# Side-chain changes in a nanobody against a DUF2185 domain-containing protein

The site on this DUF2185 domain-containing protein is mostly loop, with acidic side chains interspersed among leucines, prolines and aromatic rings. A binder faces the problem of covering nonpolar surface while finding partners for the charges it shields from water. All structures and outcomes here reflect a prediction model's view of the interface, with nothing measured in a laboratory.

Target sequence: MQFSHISAEQGQWIASACSSADPSTVVAQVPVGYERYVRILHPALDENDQLVSWGTVAKSRNHIITAADLFETVAGLDAQGDPVEEDAWVDTDLPLDQLPEDQWQSLIDTLTVDETEDQKYVVGLWAGYAFIEGGERIQIEQEPDPTLSDEENREAYETALAHAQKPAFGPEVLNSAPLELGGGYRNYHLFEADAQFLAEPLWAQTADGAQRQRPALAFSADHRWMLSTEPYDDCTILGGPASLIEAVLKNPNLETIEVGQFTRIGHSNE

Starting nanobody: DVQLVESGGGLVQPGGSLRLSCAASESIRRIRLLAWYRQGPGEQRELVAVISSSKNIEYADSVKGRFTISRDNAKNMVYLLMSNLRPEDTAVYYCNRRGGSPWGQGTQVTVSS

This is the structural model for those sequences.
């Protein structure tokens, strides 16, 4: 699998197309003009830390999921996460900020199955991730190892801190102008990638291990399809040809709901 | 309503470290975005760090590499570990849901020699 940094100009068509859209609509995230659009729902976790679908949560509450629902609505919570009904789905984690690895791989396999080996993709890494510039989260508050001296514990802490502060990328990424969406509200580093990297991303090895975040933006180099995951959101939005969207809607490994380009979807960060 | 109570502030020398704590009165598992903010003397309250329910993290540029946010859903706690503190980090620090209210009393951090 291979990926290489590219100019933000390769994504300017997204910024241009989305700049005048109502920020709450599908086309604020994925350009207008695709034949069909789908919302791919990120699973939540149940009380046993097992993935749970929105459909399972909705069924438990006799709720019919709509294209505009936040997960909180499906779960009987208000937008702040407070229960508003007695049968609210509480004491579980909210949906993941990204598709789990196996669901992401299944999505990408569907998107790429009929494409040639030479097909290239553009992937966008959200510039807000802490590991990019260094200072990624590390568990520095860990308790001292009682089998070590105070000096050994201090040295281990300082070593871990220094490692966590190292940037994941060199100046070719860090000093580049990112792709700016929403007038700079969201910034992305762009890379050209093969299908293997797109399906199984590995951006960097850091103090916290392998950084495998699913790309927040991904599109075929010919713009035939595009997907976007707004940071912290409960879904991924895809636009593409009708047959491709139909294949995604029929994928049994994914939970999906078709949307229109002007469908309004709430954002958790508002 | 979830109540969030900040603690752990104090007086510290430049280059020092401090750990702030935020105790929630109810489960934080249902809260998508938790954040630390700060307000320095004569300044507007500013975002310092955000952590999502999936533990994805964003930092303000001024604190990247020096501060670490974390959340412990089991203990209903949010933390801000501050290291290599500078005089400009002097502020009242607040914990809140992103976009939420009301604000707590905060905890004062003072960095001076």
């Amino acid at each position: 699998m291979q990926f290489s940094h590219i100019s933000a100009e390769q994504g300017q068509w997204i910024a241009s197309a989305c700049s005048s859209a109502d920020p709450s609509t599908v086309v604020a995230q994925v350009p207008v003009g695709y034949e069909r659009y789908v919302r791919i729902l990120h699973p939540a976790l149940d009380e046993n830390d097992q993935l749970v679908s929105w459909g399972t949560v909705a069924k438990s509450r006799n709720h019919i999921i709509t294209a505009a629902d936040l997960f909180e609505t499906v779960a009987g919570l208000d937008a702040q996460g407070d229960p508003v009904e007695e049968d609210a789905w509480v004491d579980t984690d909210l949906p993941l900020d990204q598709l789990p690895e196996d669901q992401w791989q299944s999505l990408i396999d569907t998107l790429t199955v009929d494409e040639t080996e030479d097909q290239k993709y553009v992937v966008g890494l959200w510039a807000g991730y802490a590991f990019i510039e260094g200072g990624e989260r590390i568990q520095i508050e860990q308790e001292p190892d009682p089998t070590l001296s105070d000096e050994e514990n201090r040295e281990a802490y300082e070593t871990a801190l220094a490692h966590a502060q190292k940037p994941a990328f060199g100046p070719e990424v860090l000093n580049s102008a990112p792709l700016e969406l929403g007038g700079g509200y969201r910034n992305y580093h762009l890379f050209e990638a093969d299908a293997q990297f797109l399906a199984e991303p590995l951006w960097a090895q850091t103090a916290d291990g392998a950084q495998r975040q699913r790309p927040a933006l991904a599109f075929s180099a010919d713009h035939r399809w595009m997907l976007s995951t707004e940071p912290y959101d409960d879904c991924t939005i895809l636009g593409g040809p009708a047959s491709l969207i139909e294949a995604v809607l029929k994928n049994p490994n994914l939970e999906t709901i078709e949307v229109g380009q002007f469908t309004r979807i709430g954002h958790s960060n508002e | 309503d979830v109540q969030l109570v900040e603690s752990g502030g104090g007086l510290v020398q430049p280059g020092g470290s401090l750990r702030l704590s935020c105790a929630a009165s109810e489960s934080i598992r249902r809260i998508r975005l938790l954040a630390w903010y700060r307000q320095g003397p004569g300044e507007q309250r500013e975002l310092v760090a955000v952590i999502s329910s999936s533990k994805n993290i964003e930092y303000a540029d001024s604190v990247k590499g020096r501060f670490t946010i974390s959340r412990d859903n089991a203990k209903n706690m949010v933390y801000l570990l501050m290291s290599n503190l500078r005089p400009e980090d002097t502020a009242v620090y607040y914990c809140n849901r992103r976009g939420g209210s009301p604000w707590g009393q905060g905890t004062q951090v003072t960095v001076s020699s």

Numbering is sequential along each chain and follows no antibody scheme. Each round changes the incumbent, the best design so far, and is compared with it.

## Round 1: S54N+E58D

In the binder's CDR2, S54 hydrogen-bonds to the backbone of target D97, while E58 lies against target W126 and hydrogen-bonds to Y232. Predicted affinity: a large decline from the incumbent.

The variant cannot be placed reliably. The shorter aspartate may fall short of target Y232, but either change could be responsible.

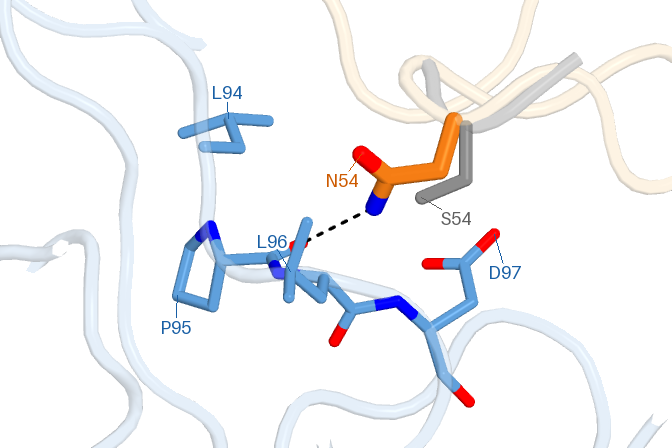
S54N beside target L94, P95, L96 and D97, with the old side chain gray, the new one orange and target residues blue. These views use one predicted model apiece and draw its polar contacts as dashes; the text counts only contacts that most of the models share.

## Round 2: R32I

Binder R32, in CDR1, forms salt bridges with target E72 and D234, touches L94 and S268, and hydrogen-bonds to the Y232 backbone. Applied alone, R32I yields a far looser binder in the model.

No dependable pose emerges. Isoleucine offers neither charge nor a side-chain hydrogen-bond donor, which this acidic patch probably requires.

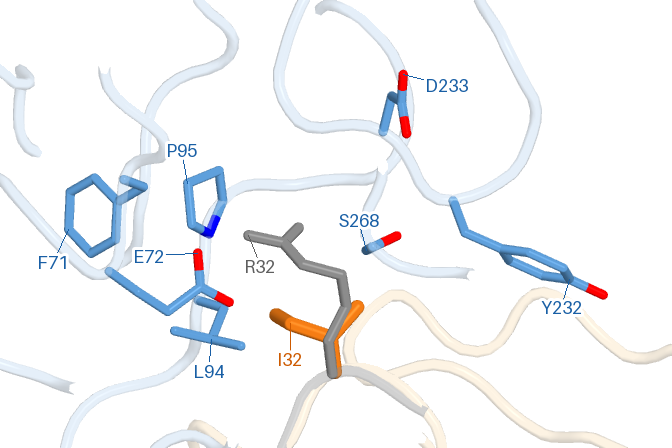
R32I laid onto the earlier design's pose, near target E72, L94, Y232 and D233.

## Round 3: R30S+I31L

In CDR1, binder R30 rests against target L77, G81 and V90 and hydrogen-bonds to the G81 backbone; binder I31 only grazes target Q80 and L94. The pair is expected to weaken the complex greatly.

The binding mode becomes uncertain. Serine cannot span the loop surface that arginine covers, a plausible cause, although I31L may contribute.

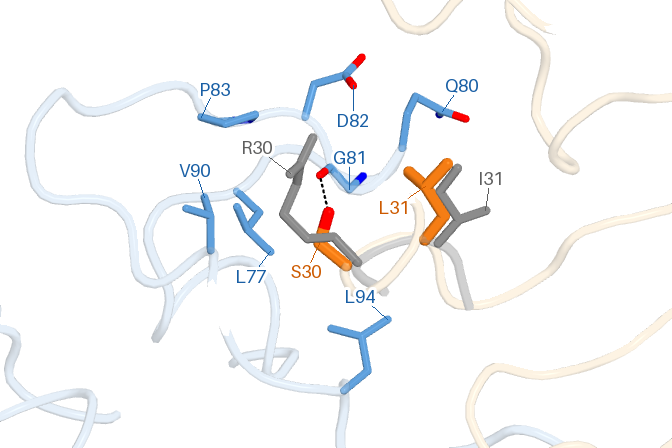
R30S+I31L beside target L77, Q80, G81, V90 and L94.

## Round 4: L33I+S54Q

Binder L33, in CDR1, contacts target Y232, and binder S54 bonds to the target D97 backbone. Predicted affinity: a decline from the incumbent.

Again the model settles on no firm arrangement. Isoleucine's branching near the backbone or glutamine's length could disturb the fit.

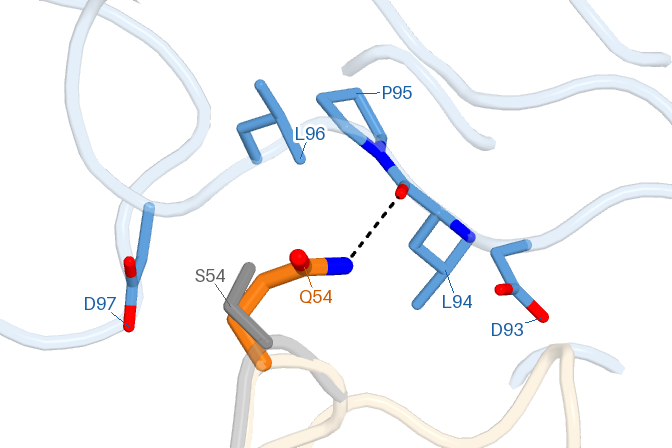
S54Q beside target residues D93 to D97.

## Round 5: V50L+S54D

Binder V50, in CDR2, scarcely reaches target Y232, while S54 sits against target D97. Together these changes yield a binder predicted to be tighter, and it becomes the incumbent.

Binder L50 now meets target Y232, and binder D54 keeps the backbone hydrogen bond while adding contact with target L96. Binder N56 also gains packing with target D97, though S53 loses target L94. Fuller packing may outweigh the repulsion between binder D54 and target D97, but neither change can be credited separately.

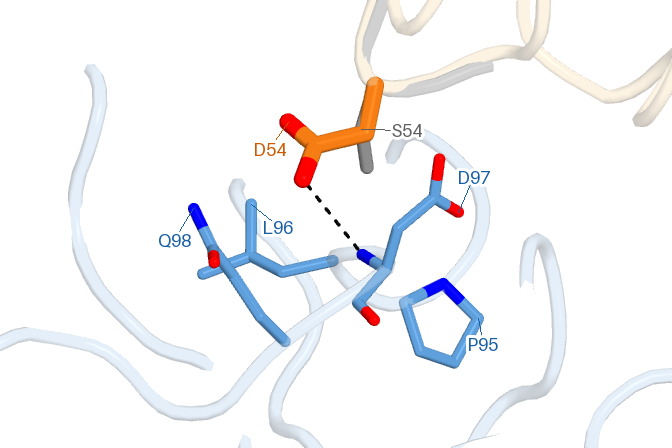
S54D beside target P95, L96, D97 and Q98.

## Round 6: I31H+I51Y

Binder I31 brushes target Q80 and L94, and I51, in CDR2, makes no consistent target contact. These changes are expected to weaken the complex substantially.

No trustworthy pose results, and the old contacts do not explain the loss. The rings might distort the binder's own loops.

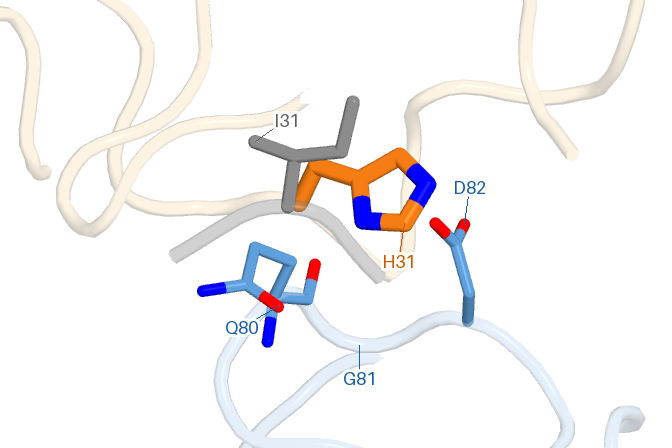
I31H beside target Q80, G81 and D82.

## Round 7: R30K+R97N

Binder R30 covers target L77 and V90, while R97, in CDR3, forms a salt bridge with target D82 and hydrogen-bonds to the Q80 backbone. Predicted affinity: a steep decline from the incumbent.

The variant's placement is unresolved. Asparagine cannot form the salt bridge, and lysine lacks arginine's flat guanidinium group; either loss could release this target loop.

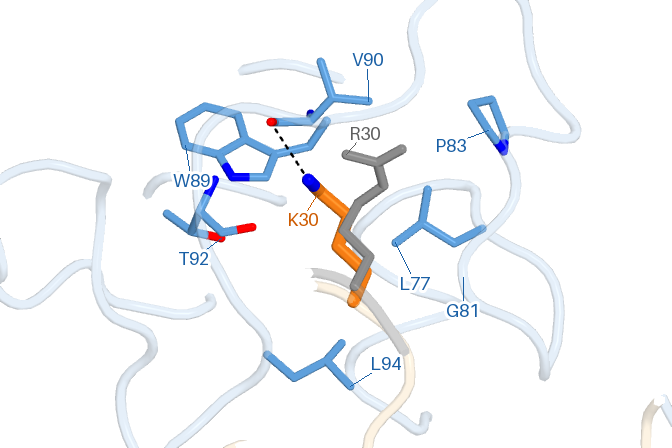
R30K beside target L77, G81, P83 and V90.

## Round 8: I57Q

Binder I57, in CDR2, has only glancing contact with target G128, A130, R137 and Y232. I57Q yields a tighter binder in the model and is carried forward.

Glutamine remains peripheral, now also brushing target W126. Binder S53 regains target L94, while framework K64 loses its salt bridge to target E133. The contacts offer no clear explanation, though a small amide may suit this edge position.

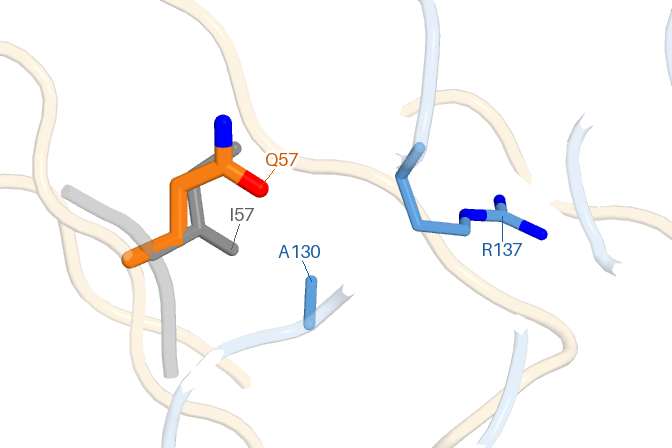
I57Q beside target A130 and R137.

## Round 9: R32K+N56L

In the incumbent, binder R32 engages target E72, L94 and the Y232 backbone, and N56, in CDR2, lies against target Y129 and Y232. The pair is expected to strengthen the complex, and the variant becomes the incumbent.

Binder K32 forms its salt bridge with target D97 instead of E72, hydrogen-bonds to the P95 and Y232 backbones, and touches L94, Y232 and S268. Binder L56 contacts target D97, W126, Y129 and Y232. A repositioned charge and a nonpolar side chain among aromatic rings both plausibly help; their shares are unknown.

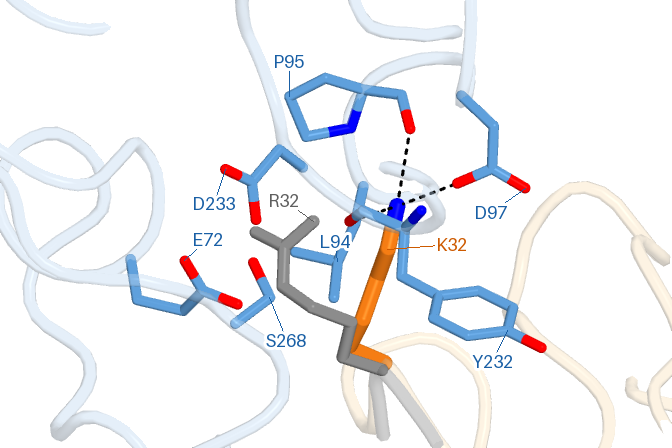
R32K beside target E72, L94, P95, D97 and Y232.

## Round 10: R30E+G99S

Binder R30 now spans target L77, G81, P83 and V90, while G99, in CDR3, skims target Q80. Predicted affinity: a large decline from the incumbent.

The model finds no secure pose. Glutamate would bring negative charge to already acidic loops, though losing glycine's flexibility could also matter.

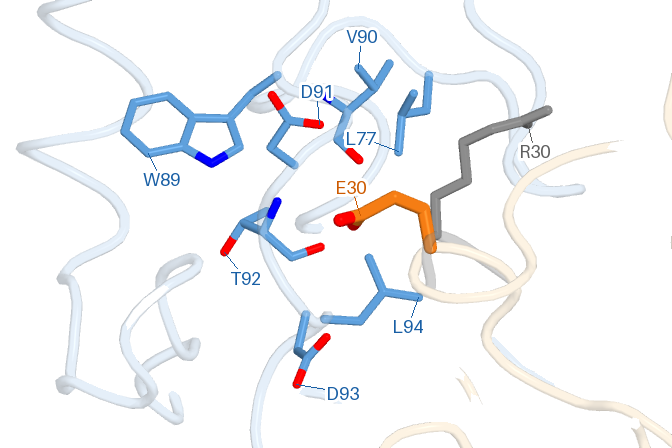
R30E laid onto the earlier design's pose, near target L77, V90, D91 and D93.

## Round 11: I31T+Q57W

Both binder residues make marginal contacts, I31 with target Q80 and L94, and Q57 with target W126, G128 and Y232. The changes yield a binder predicted to be looser.

Binder T31 stays marginal, and W57 settles against target A130. Despite some new contacts elsewhere, binder R30 loses target P83 and binder R97 loses its hydrogen bond to target Q80. The bulky indole or the smaller threonine may shift the binder's seating.

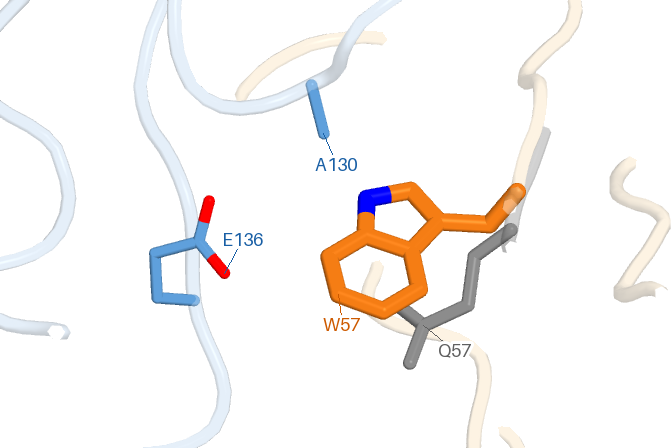
Q57W beside target A130 and E136.

## Round 12: L33F+D54E

Binder L33 touches target Y232 and N269; binder D54 contacts target L96 and D97 and bonds to the D97 backbone. The pair is expected to weaken the complex greatly.

Binder F33 adds contact with target S268, but E54 loses the backbone bond while remaining near the like charge of target D97. Binder K32 also loses its bond to target P95, and binder L56 its contact with target D97. The larger side chains probably crowd this closely fitted region.

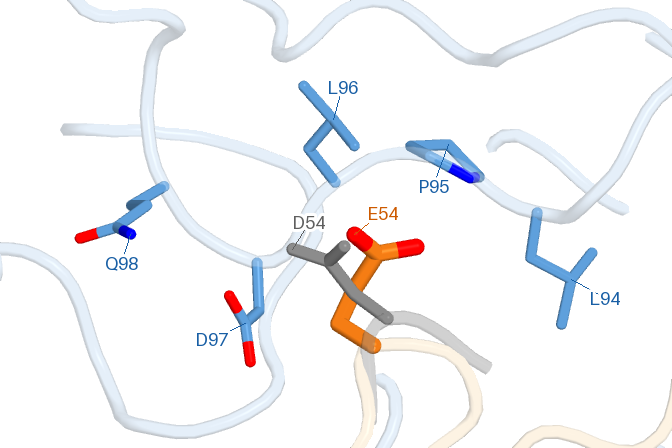
D54E beside target residues L94 to Q98.

## Round 13: K32V+L56Y

Binder K32 engages target D97 and the P95 and Y232 backbones, while L56 sits among target W126, Y129 and Y232. Predicted affinity: a sharp decline from the incumbent.

No reliable pose remains. As with R32I, removing the positive charge is a likely cause, and tyrosine may also be too large for its space.

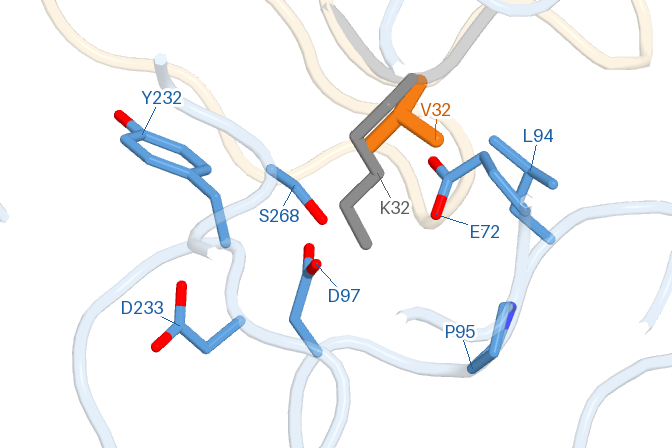
K32V laid onto the earlier design's pose, near target E72, P95, D97 and Y232.

## Round 14: R30Y+D54A

Binder R30 covers target L77, G81, P83 and V90, and D54 holds the target's L96–D97 segment. These changes yield a far looser binder in the model.

Binder Y30 touches only target V90, bonding to its backbone, and A54 keeps only its packing with target D97. Binder K32 trades its salt bridge with target D97 for E72 and loses its bond to P95. Reduced coverage of both loop segments probably outweighs any relief from charge repulsion.

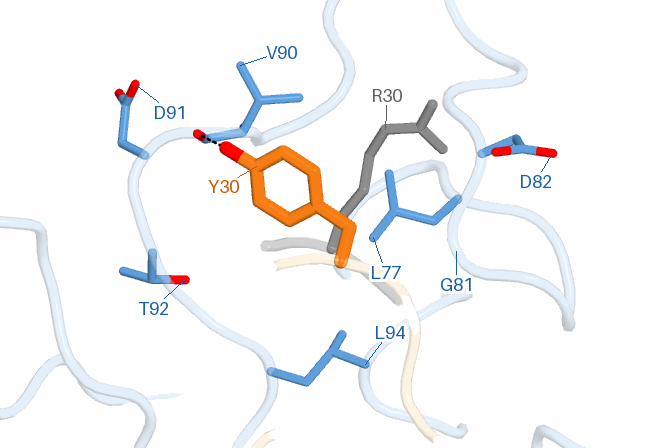
R30Y beside target L77, G81, D82 and V90.

## Round 15: I31G+L56M

Binder I31 lightly touches target Q80 and L94, and L56 contacts target D97 and the aromatic cluster. The pair is expected to weaken the complex.

Binder G31 merely grazes target Q80, while M56 keeps leucine's partners and adds target P231. Binder R29 gains a salt bridge with target D49, but R30 loses target P83. The contacts do not account for the decline; glycine and methionine may add costly flexibility.

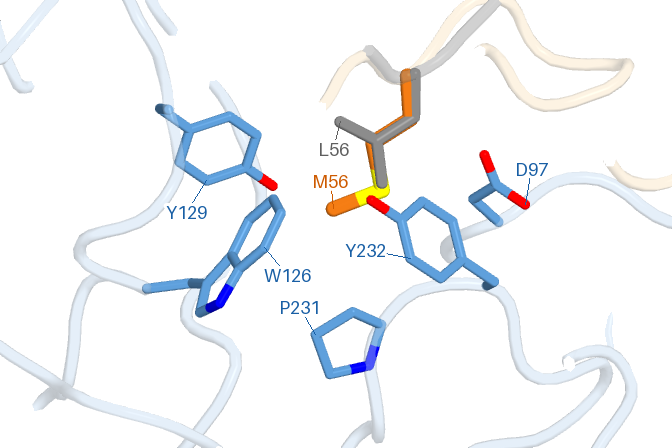
L56M beside target D97, W126, Y129, P231 and Y232.

## The final design and what the site favors

The best design is that of round 9, carrying R32K+V50L+S54D+N56L+I57Q. Its interface is modelled with confidence, and it is predicted to bind far better than the starting nanobody.

Final nanobody: DVQLVESGGGLVQPGGSLRLSCAASESIRRIKLLAWYRQGPGEQRELVALISSDKLQEYADSVKGRFTISRDNAKNMVYLLMSNLRPEDTAVYYCNRRGGSPWGQGTQVTVSS

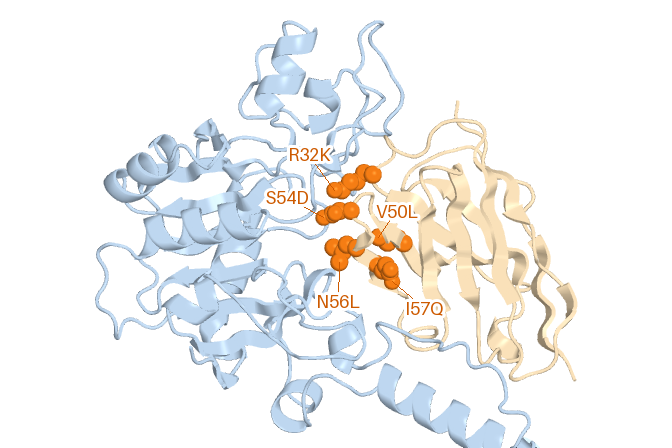
The whole final complex, with the target pale blue, the binder pale orange and side chains that differ from the start as orange spheres.

The predictions favor positive side chains facing the target's acidic loops: binder K32 at target D97, R97 at target D82, and R29 at target D93. They also favor arginine at binder position 30, stretched across target L77, G81, P83 and V90, although it is only ever replaced alongside another change.

Around target Y232 and its aromatic neighbors, the preferred design has leucines at binder positions 33, 50 and 56, with binder E58 hydrogen-bonding to target Y232 and forming a salt bridge with R186. A short side chain that preserves the bond to the target D97 backbone suits binder position 54, and glutamine suits the peripheral position 57.

The clearest thing to avoid is a branched nonpolar residue at binder position 32. Paired changes also argue, less directly, against rings at binder positions 33, 56 and 57, longer side chains at 54, and replacing I31 despite its slight contact with the target.